Q: The target is a bacterial manganese/iron transport system ATP-binding protein: MVGIIGPNGAGKTTLLTLVNGLGKLLQGRVEVLGYSLQKGCPAFLRRRIGYVPQIQNIDPRMPVSVREVVMMGRYGRLGLLRRPGPADRRVVDSMLQLVGMSHLASRPIGHLSGGEQQRVAIARALAQEPEILLLDEPTAALDRRARVEIMTLVSEIHRSRHLTTLMVTHELKTAAAVCDRLILMKEGRIWAQGTPAEVLREEVLDLLFGGENMMENAIALQ

The starting binder is a nanobody: QVQLVESGGGLVQSGDSLRLSCTASGRKFRYLEMGWYRQAPGKRRELVADIETFGYTYYADSVKGRFTISRDNTKDTVYLQMNSLKPEDTAVYYCNADSVVDLEEYWGKGTQVTVSS

Backbone model:
């Protein structure tokens, strides 16, 4: 599991979305599963890449059920003119069970806690049956207990389903605990990469935070 | 390795404000994820506010809009500005630090905040 870390505006989400072709490649080269993305991400490749976007507030009055949200992950395989069949329903039910949400399958999505909504978003991405899972700030809007629960779930899914998982996060402690490798970004560039022990060192972090110290020093001149 | 010293607690009336401070001794304050927890009598310690290494903040629902967490990396200090205090805010407030470098957690001794009605 790879963690992409860095300050806000460092380009973390942009880097993540280059993998599934949602972001534009302006310069350089991106290869995914052996395919170059310079001409865009083909549909057959995009179907192999699940994406969990950053949590957004959902209107509590939204009438869409949990099951219906997870079923949306199947539509890329079906095309616009085909309806879900028994196989698709079995996948959806299996993913709901995997994320511990089967008991709330008929519940409107807007009635769920943030942590429950995030479990549903993960199930929707998994319903696609991906080889690569991309997570964009998967715990950003959650309380600390829910953060731990979601990250435990993601780690178990990553291991048990043999996924390649990339996660954008600002939560360095979480990234260090669950990721095998970190990519530290600053100002749109890869600043450091390696194991958590190699990246989360004083000399690396000192270079990252140098701008904040200069700002604080300017204030002290009064 | 890291010592945390809280200050600014006291007895106030409902509707008053207080500002808590927590000073960390150590050269690595900027790598600490800082937070405030509180524990009322007979209750579990709960997170009040959290400020992460990159400045991202979190607030418990019970204090949103009333409390503000901030940090000053030049003074190795984290602050909790508590406005519109209520009797239910009465608790011992603890400073917490998580080091992202050594993955260790540190706690202060706490400061009492008492809000009379």
């Amino acid at each position: 599991m790879v963690g992409i870390i860095g300050p806000n505006g460092a380009g973390k989400t942009t880097l993540l979305t280059l993998v599934n072709g949602l972001g534009k490649l302006l310069q350089g080269r991106v290869e995914v599963l052996g395919y170059s993305l310079q001409k865009g991400c083909p549909a057959f490749l995009r179907r192999r890449i699940g994406y969990v976007p950053q949590i957004q507030n959902i209107d509590p009055r939204m009438p869409v059920s949990v099951r219906e949200v997870v079923m949306m992950g199947r539509y890329g395989r079906l095309g616009l003119l085909r309806r879900p069949g028994p196989a698709d329903r079995r996948v959806v039910d299996s993913m709901l069970q995997l994320v511990g949400m089967s008991h709330l399958a008929s519940r409107p999505i807007g009635h769920l806690s943030g942590g429950e909504q995030q479990r549903v978003a993960i199930a929707r991405a998994l319903a696609q049956e991906p080889e690569i899972l991309l997570l964009d700030e998967p715990t950003a809007a959650l309380d600390r207990r829910a953060r731990v629960e979601i990250m435990t779930l993601v780690s178990e899914i990553h291991r048990s389903r043999h996924l390649t998982t990339l996660m954008v996060t600002h939560e360095l402690k979480t990234a260090a605990a669950v990721c095998d490798r970190l990519i530290l970004m600053k100002e749109g560039r890869i600043w450091a990469q390696g194991t958590p022990a190699e990246v989360l060192r004083e000399e690396v972090l000192d270079l990252l935070f140098g701008g904040e110290n200069m700002m604080e020093n300017a204030i002290a001149l009064q | 390795q890291v010592q945390l010293v809280e200050s600014g607690g006291g007895l106030v009336q409902s509707g008053d404000s207080l500002r808590l401070s927590c000073t960390a001794s150590g050269r690595k304050f900027r790598y600490l994820e800082m937070g405030w927890y509180r524990q009322a009598p007979g209750k579990r310690r709960e997170l009040v506010a959290d400020i992460e290494t990159f400045g991202y903040t979190y607030y418990a629902d019970s204090v949103k809009g009333r409390f503000t967490i901030s940090r000053d990396n030049t003074k190795d200090t984290v602050y909790l500005q508590m406005n519109s205090l209520k009797p239910e805010d009465t608790a011992v407030y603890y400073c917490n630090a998580d080091s992202v470098v050594d993955l260790e957690e540190y706690w202060g001794k706490g400061t009492q905040v008492t809000v009379s009605s």

Which site are we discussing?

A: A surface of the target that includes loop residues G6, P7, N8 and H170, and helical residues K12, R144, L172, K173, A176, L205, D206 and F209. Numbering runs sequentially along each chain, with no antibody scheme. All structures and binding outcomes here are computed predictions, not measurements.

Q: The first swap is V100I in the binder's CDR3. Does it improve predicted recognition of the target?

A: No, predicted recognition is about the same. Neither version can be placed reliably on the target, so there are no contacts to interpret. The starting design remains the current lead.

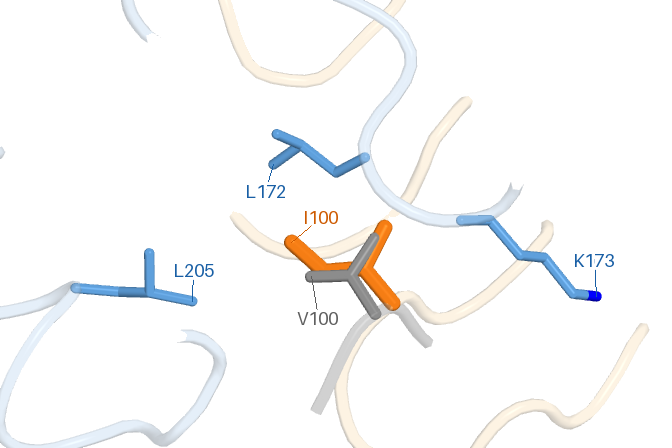
V100I near target L172, K173 and L205, with the old side chain gray, the new one orange and target residues blue. These views use one predicted model apiece and draw its polar contacts as dashes; the discussion ignores those that don't recur across predictions.

Q: Weaker or stronger: the binder with D98E and L103W, at two CDR3 positions with no established contacts?

A: Much stronger, by prediction, and this becomes the current lead. E98 lies against target K173 and forms a salt bridge with it, while W103 rests on target L172, K173 and A176. A charge pair beside a broad nonpolar ring plausibly anchors the loop, though this design cannot separate the two swaps.

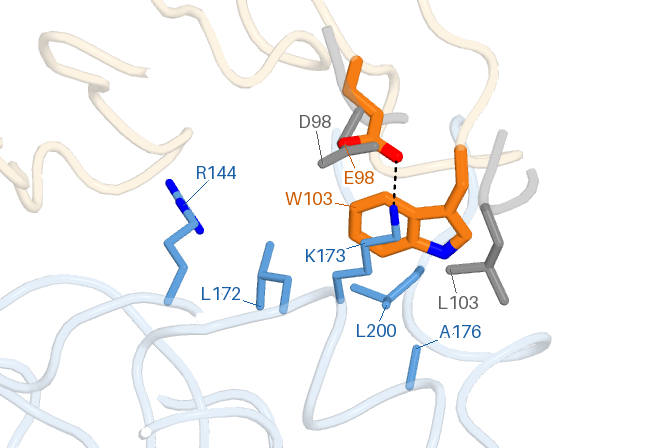
D98E and L103W with target R144, L172, K173, A176 and L200.

Q: E98D puts aspartate back in place of the glutamate paired with target K173. What would you anticipate?

A: A large decline in predicted binding. Even with W103 present, the binder loses its well-defined placement. Glutamate's extra methylene probably helps the charge reach the lysine, and E98 stays.

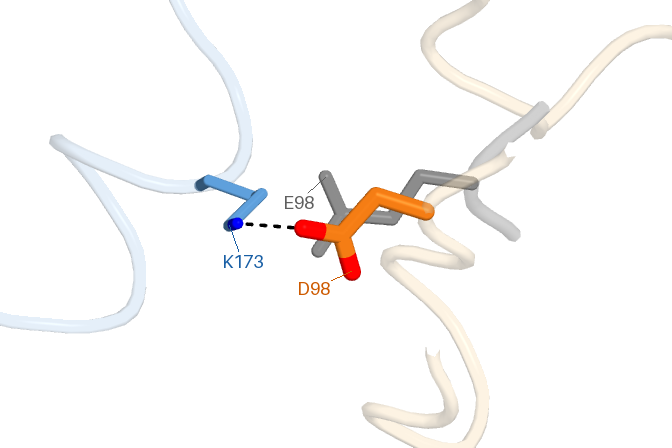
E98D beside target K173.

Q: In CDR3, S99 has no consistent contact and V101 leans on target R201. Is S99G with V101P favourable?

A: No, it is predicted to be unfavourable, and both swaps are dropped. Neither new residue keeps a steady contact. Binder W103 loses target A176, V100 moves from target L172 to L205, and Y31 and T53 pick up target D206 and L172, respectively. Glycine and proline both alter backbone preferences, so the loop may be reshaped.

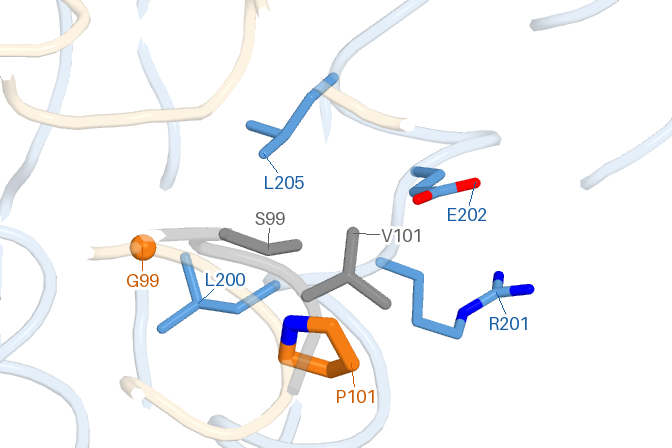
S99G and V101P with target L200, R201, E202 and L205.

Q: E52 in CDR2 only grazes target H170 and E171. What's E52N likely to do to binding?

A: The prediction is enhanced binding, so N52 joins the current lead. It hydrogen-bonds to the backbone of target H170. The neutral amide offers a hydrogen-bond donor and probably also relieves repulsion from target E171.

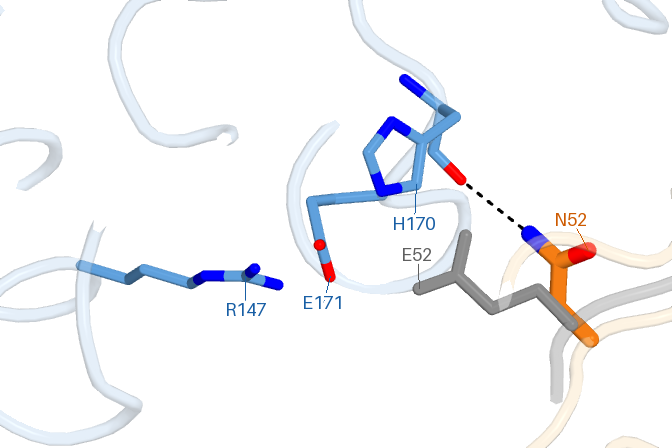
E52N with target R147, H170 and E171.

Q: R27 in CDR1 has no lasting contact with the target. Does R27K improve recognition?

A: No, modelled recognition is unaffected. Lysine keeps the charge and likewise finds no partner. The current lead retains R27.

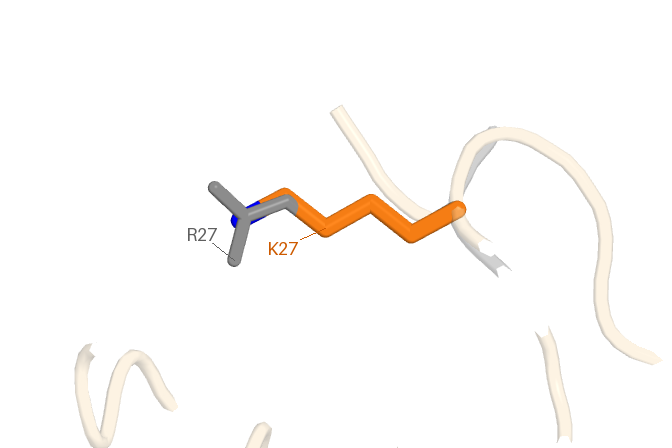
R27K, with no target residue near enough to draw.

Q: Binder R30 touches target F209. Binder Y56 sits against target P7, N8 and H170, hydrogen-bonding to K12 and the N8 backbone. Weaker or stronger with R30W and Y56E?

A: Neither, in the prediction, so the current lead stands. In CDR1, W30 spreads over target L205, D206, F209 and G210 and hydrogen-bonds to D206. In CDR2, E56 keeps target H170 and forms a salt bridge with K12, but gives up P7 and N8 and sits near the like-charged E137. Binder Y58 also loses target R144. Gains and losses may cancel.

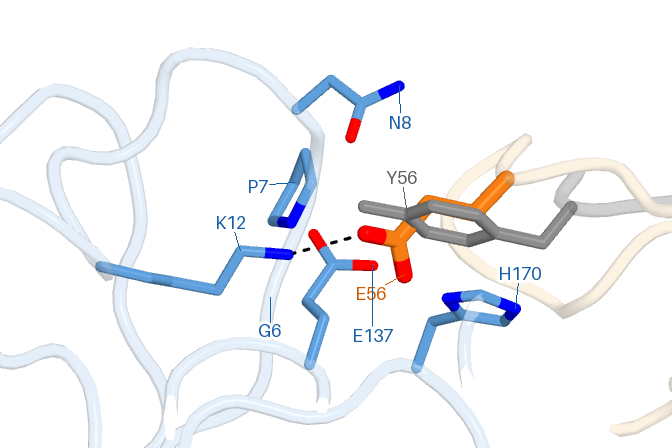
Y56E with target P7, N8, K12, E137 and H170.

Q: Suppose that same tyrosine changes by Y56S, together with V100L, where valine just brushes target L172, L200 and L205. What would you expect?

A: A steep decline in predicted binding, and neither swap is kept. L100 settles against all three leucines, but S56 holds only target H170, through contact and a hydrogen bond, and binder Y58 loses target R144. Losing the tyrosine's network is the likelier cause, although the swaps are not separated.

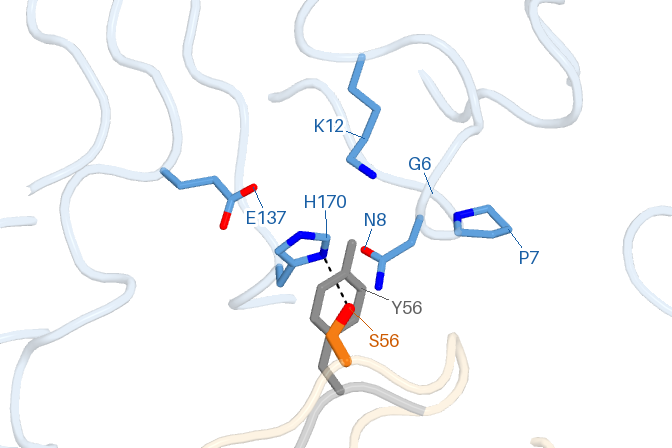
Y56S with target P7, N8, K12 and H170.

Q: Binder Y31 contacts target E202, L205 and D206, with hydrogen bonds to D206 and the E202 backbone. Binder F54 nestles among target G6, P7, L172, L184, L208 and F209. Is Y31K with F54V a favourable change?

A: No, it is computed to be strongly unfavourable, and the current lead is unchanged. No reliable binding arrangement remains. Valine is probably too small for that hydrophobic pocket, and lysine may not replace the tyrosine's ring, but either swap could be responsible.

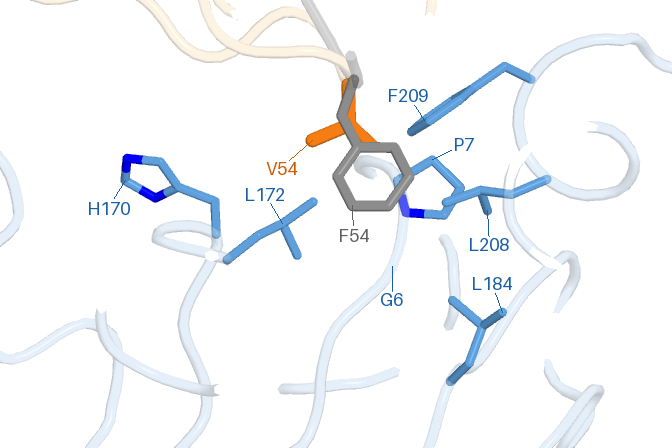
F54V among target G6, P7, L172, L184, L208 and F209.

Q: T53 in CDR2 rests on target F209. What's T53I likely to do?

A: It is expected to enhance binding, and it enters the current lead. I53 keeps F209 and adds target L172. A larger, wholly nonpolar side chain seems to suit these hydrophobic neighbours.

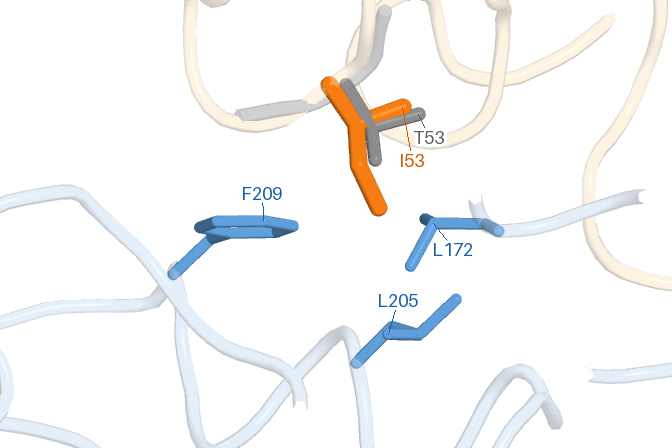
T53I with target L172, L205 and F209.

Q: Binder N52 bonds to the backbone of target H170, and E98 pairs with target K173. Does N52K with E98D improve recognition?

A: No, predicted recognition worsens, so N52 and E98 stay. K52 trades the backbone bond for a salt bridge with target E171. D98 still bridges to K173 but no longer lies against it. Binder Y56 loses target P7 while gaining a bond to the G6 backbone, and Y58 loses target R144. Charge pairing apparently does not make up for a looser fit, though the effect of K52 alone is unknown.

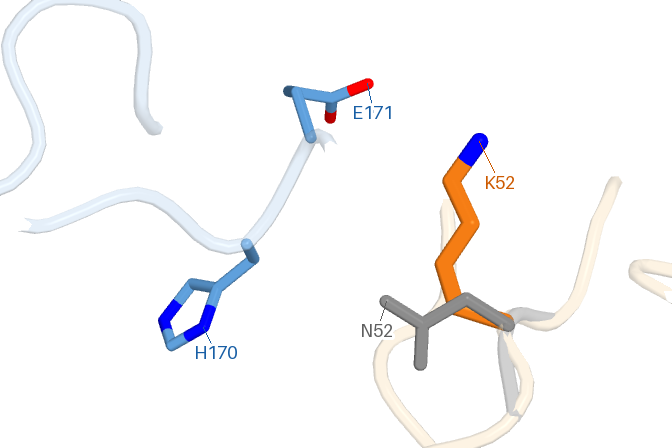
N52K with target H170 and E171.

Q: Binder W103 covers target L172, K173 and A176. Weaker or stronger with W103Y?

A: Far weaker, as modelled, so W103 stays. Y103 merely skims A176. Its ring is smaller, and its hydroxyl may be poorly accommodated on this largely nonpolar patch.

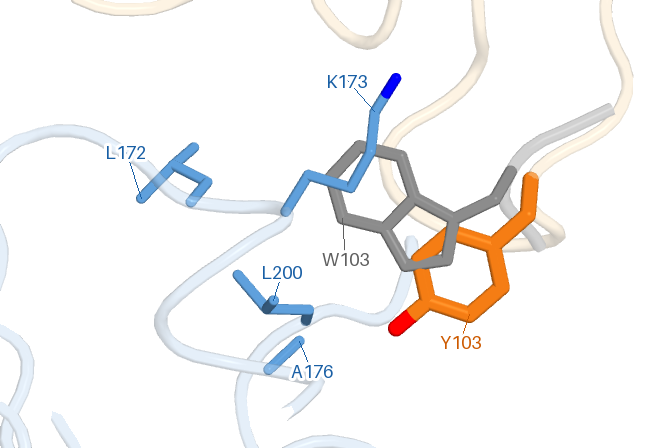
W103Y with target L172, K173, A176 and L200.

Q: What would you anticipate from R30V, where the binder's arginine touches target F209?

A: Essentially no change in predicted binding, and the current lead keeps R30. Valine also touches F209, although binder Y31 loses its bond to the target E202 backbone. The contact at position 30 does not seem to need a charge.

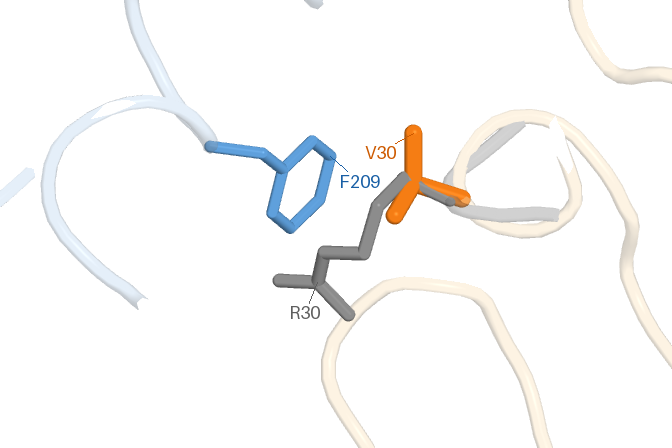
R30V beside target F209.

Q: Is Y56T favourable on its own, replacing the tyrosine that engages target P7, N8, K12 and H170?

A: No, the prediction is unfavourable, and Y56 stays. T56 touches only H170, and both hydrogen bonds are gone. Threonine has a hydroxyl but probably lacks the reach to use it here.

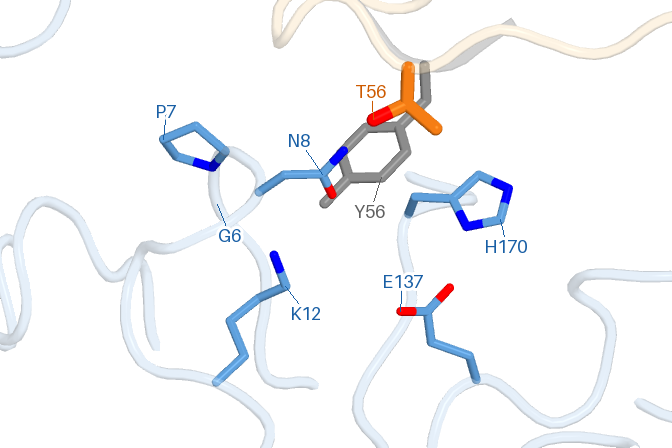
Y56T with target P7, N8, K12 and H170.

Q: Back at the tryptophan on target L172, K173 and A176, what's W103F likely to do?

A: Diminish binding, according to the prediction, so it is not kept. F103 touches the same three residues, and binder V100 gains target L172, so the contacts alone do not explain the decline. The smaller ring may bury less surface.

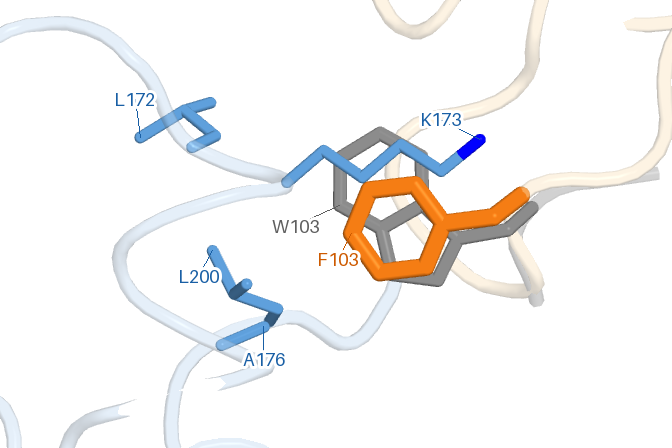
W103F with target L172, K173, A176 and L200.

Q: Binder I53 spans target L172 and F209. Does I53V, combined with that same W103F swap, improve recognition?

A: No, computed recognition is worse than for the current lead, which stands. V53 keeps only F209, while F103 touches the tryptophan's three partners plus target L200. Binder Y31 gains target F209 and V100 gains target L172, but F54 loses target L208. Two smaller side chains may fill the space around L172 less well.

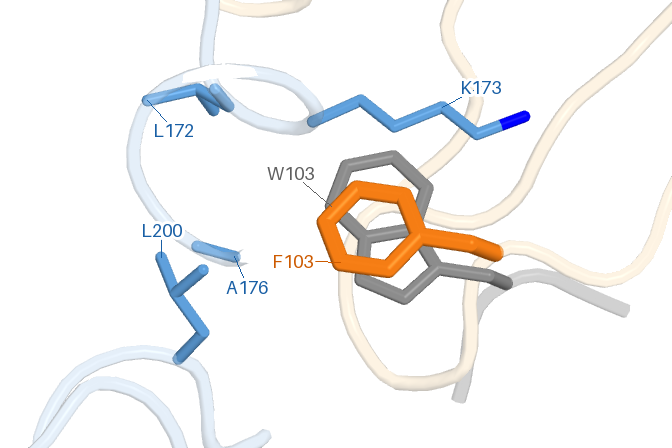
W103F against target L172, K173, A176 and L200.

Q: Which design is best overall?

A: The one carrying E52N, T53I, D98E and L103W. It is predicted to bind far better than the start, with a confidently modelled interface.

Its sequence is: QVQLVESGGGLVQSGDSLRLSCTASGRKFRYLEMGWYRQAPGKRRELVADINIFGYTYYADSVKGRFTISRDNTKDTVYLQMNSLKPEDTAVYYCNAESVVDWEEYWGKGTQVTVSS

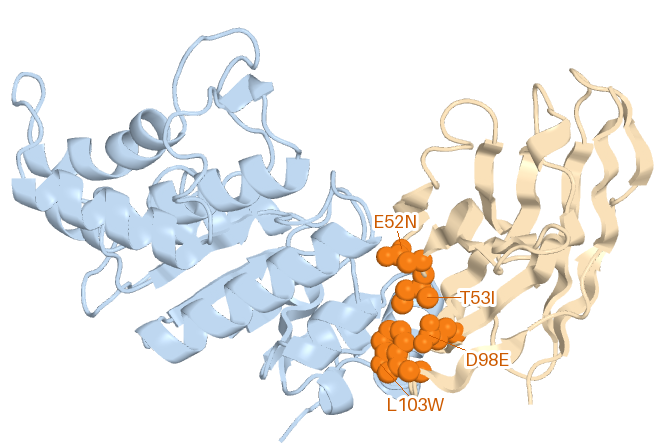
The whole final complex, with the target pale blue, the binder pale orange and the side chains changed from the start as orange spheres.

Q: What does this target want from a binder?

A: The predictions favour substantial hydrophobic side chains around target L172: tryptophan at binder position 103, isoleucine at 53 and, judging mainly by its contacts, phenylalanine at 54. Around these they favour polar groups with suitable reach: glutamate at 98 for target K173, asparagine at 52 for the target H170 backbone, and tyrosine at 56 for target N8 and K12. In the final model, binder K28 and Y31 also engage target D206, binder L47, D50 and Y58 meet target R144, and binder V101 lies on target R201 and E202.

Binder positions 27 and 30 appear tolerant of the swaps tried. The predictions argue against smaller rings at 103, aspartate at 98, glutamate at 52 and short hydroxyl side chains at 56. They also disfavour S99G with V101P and Y31K with F54V, though that evidence applies only to the pairs.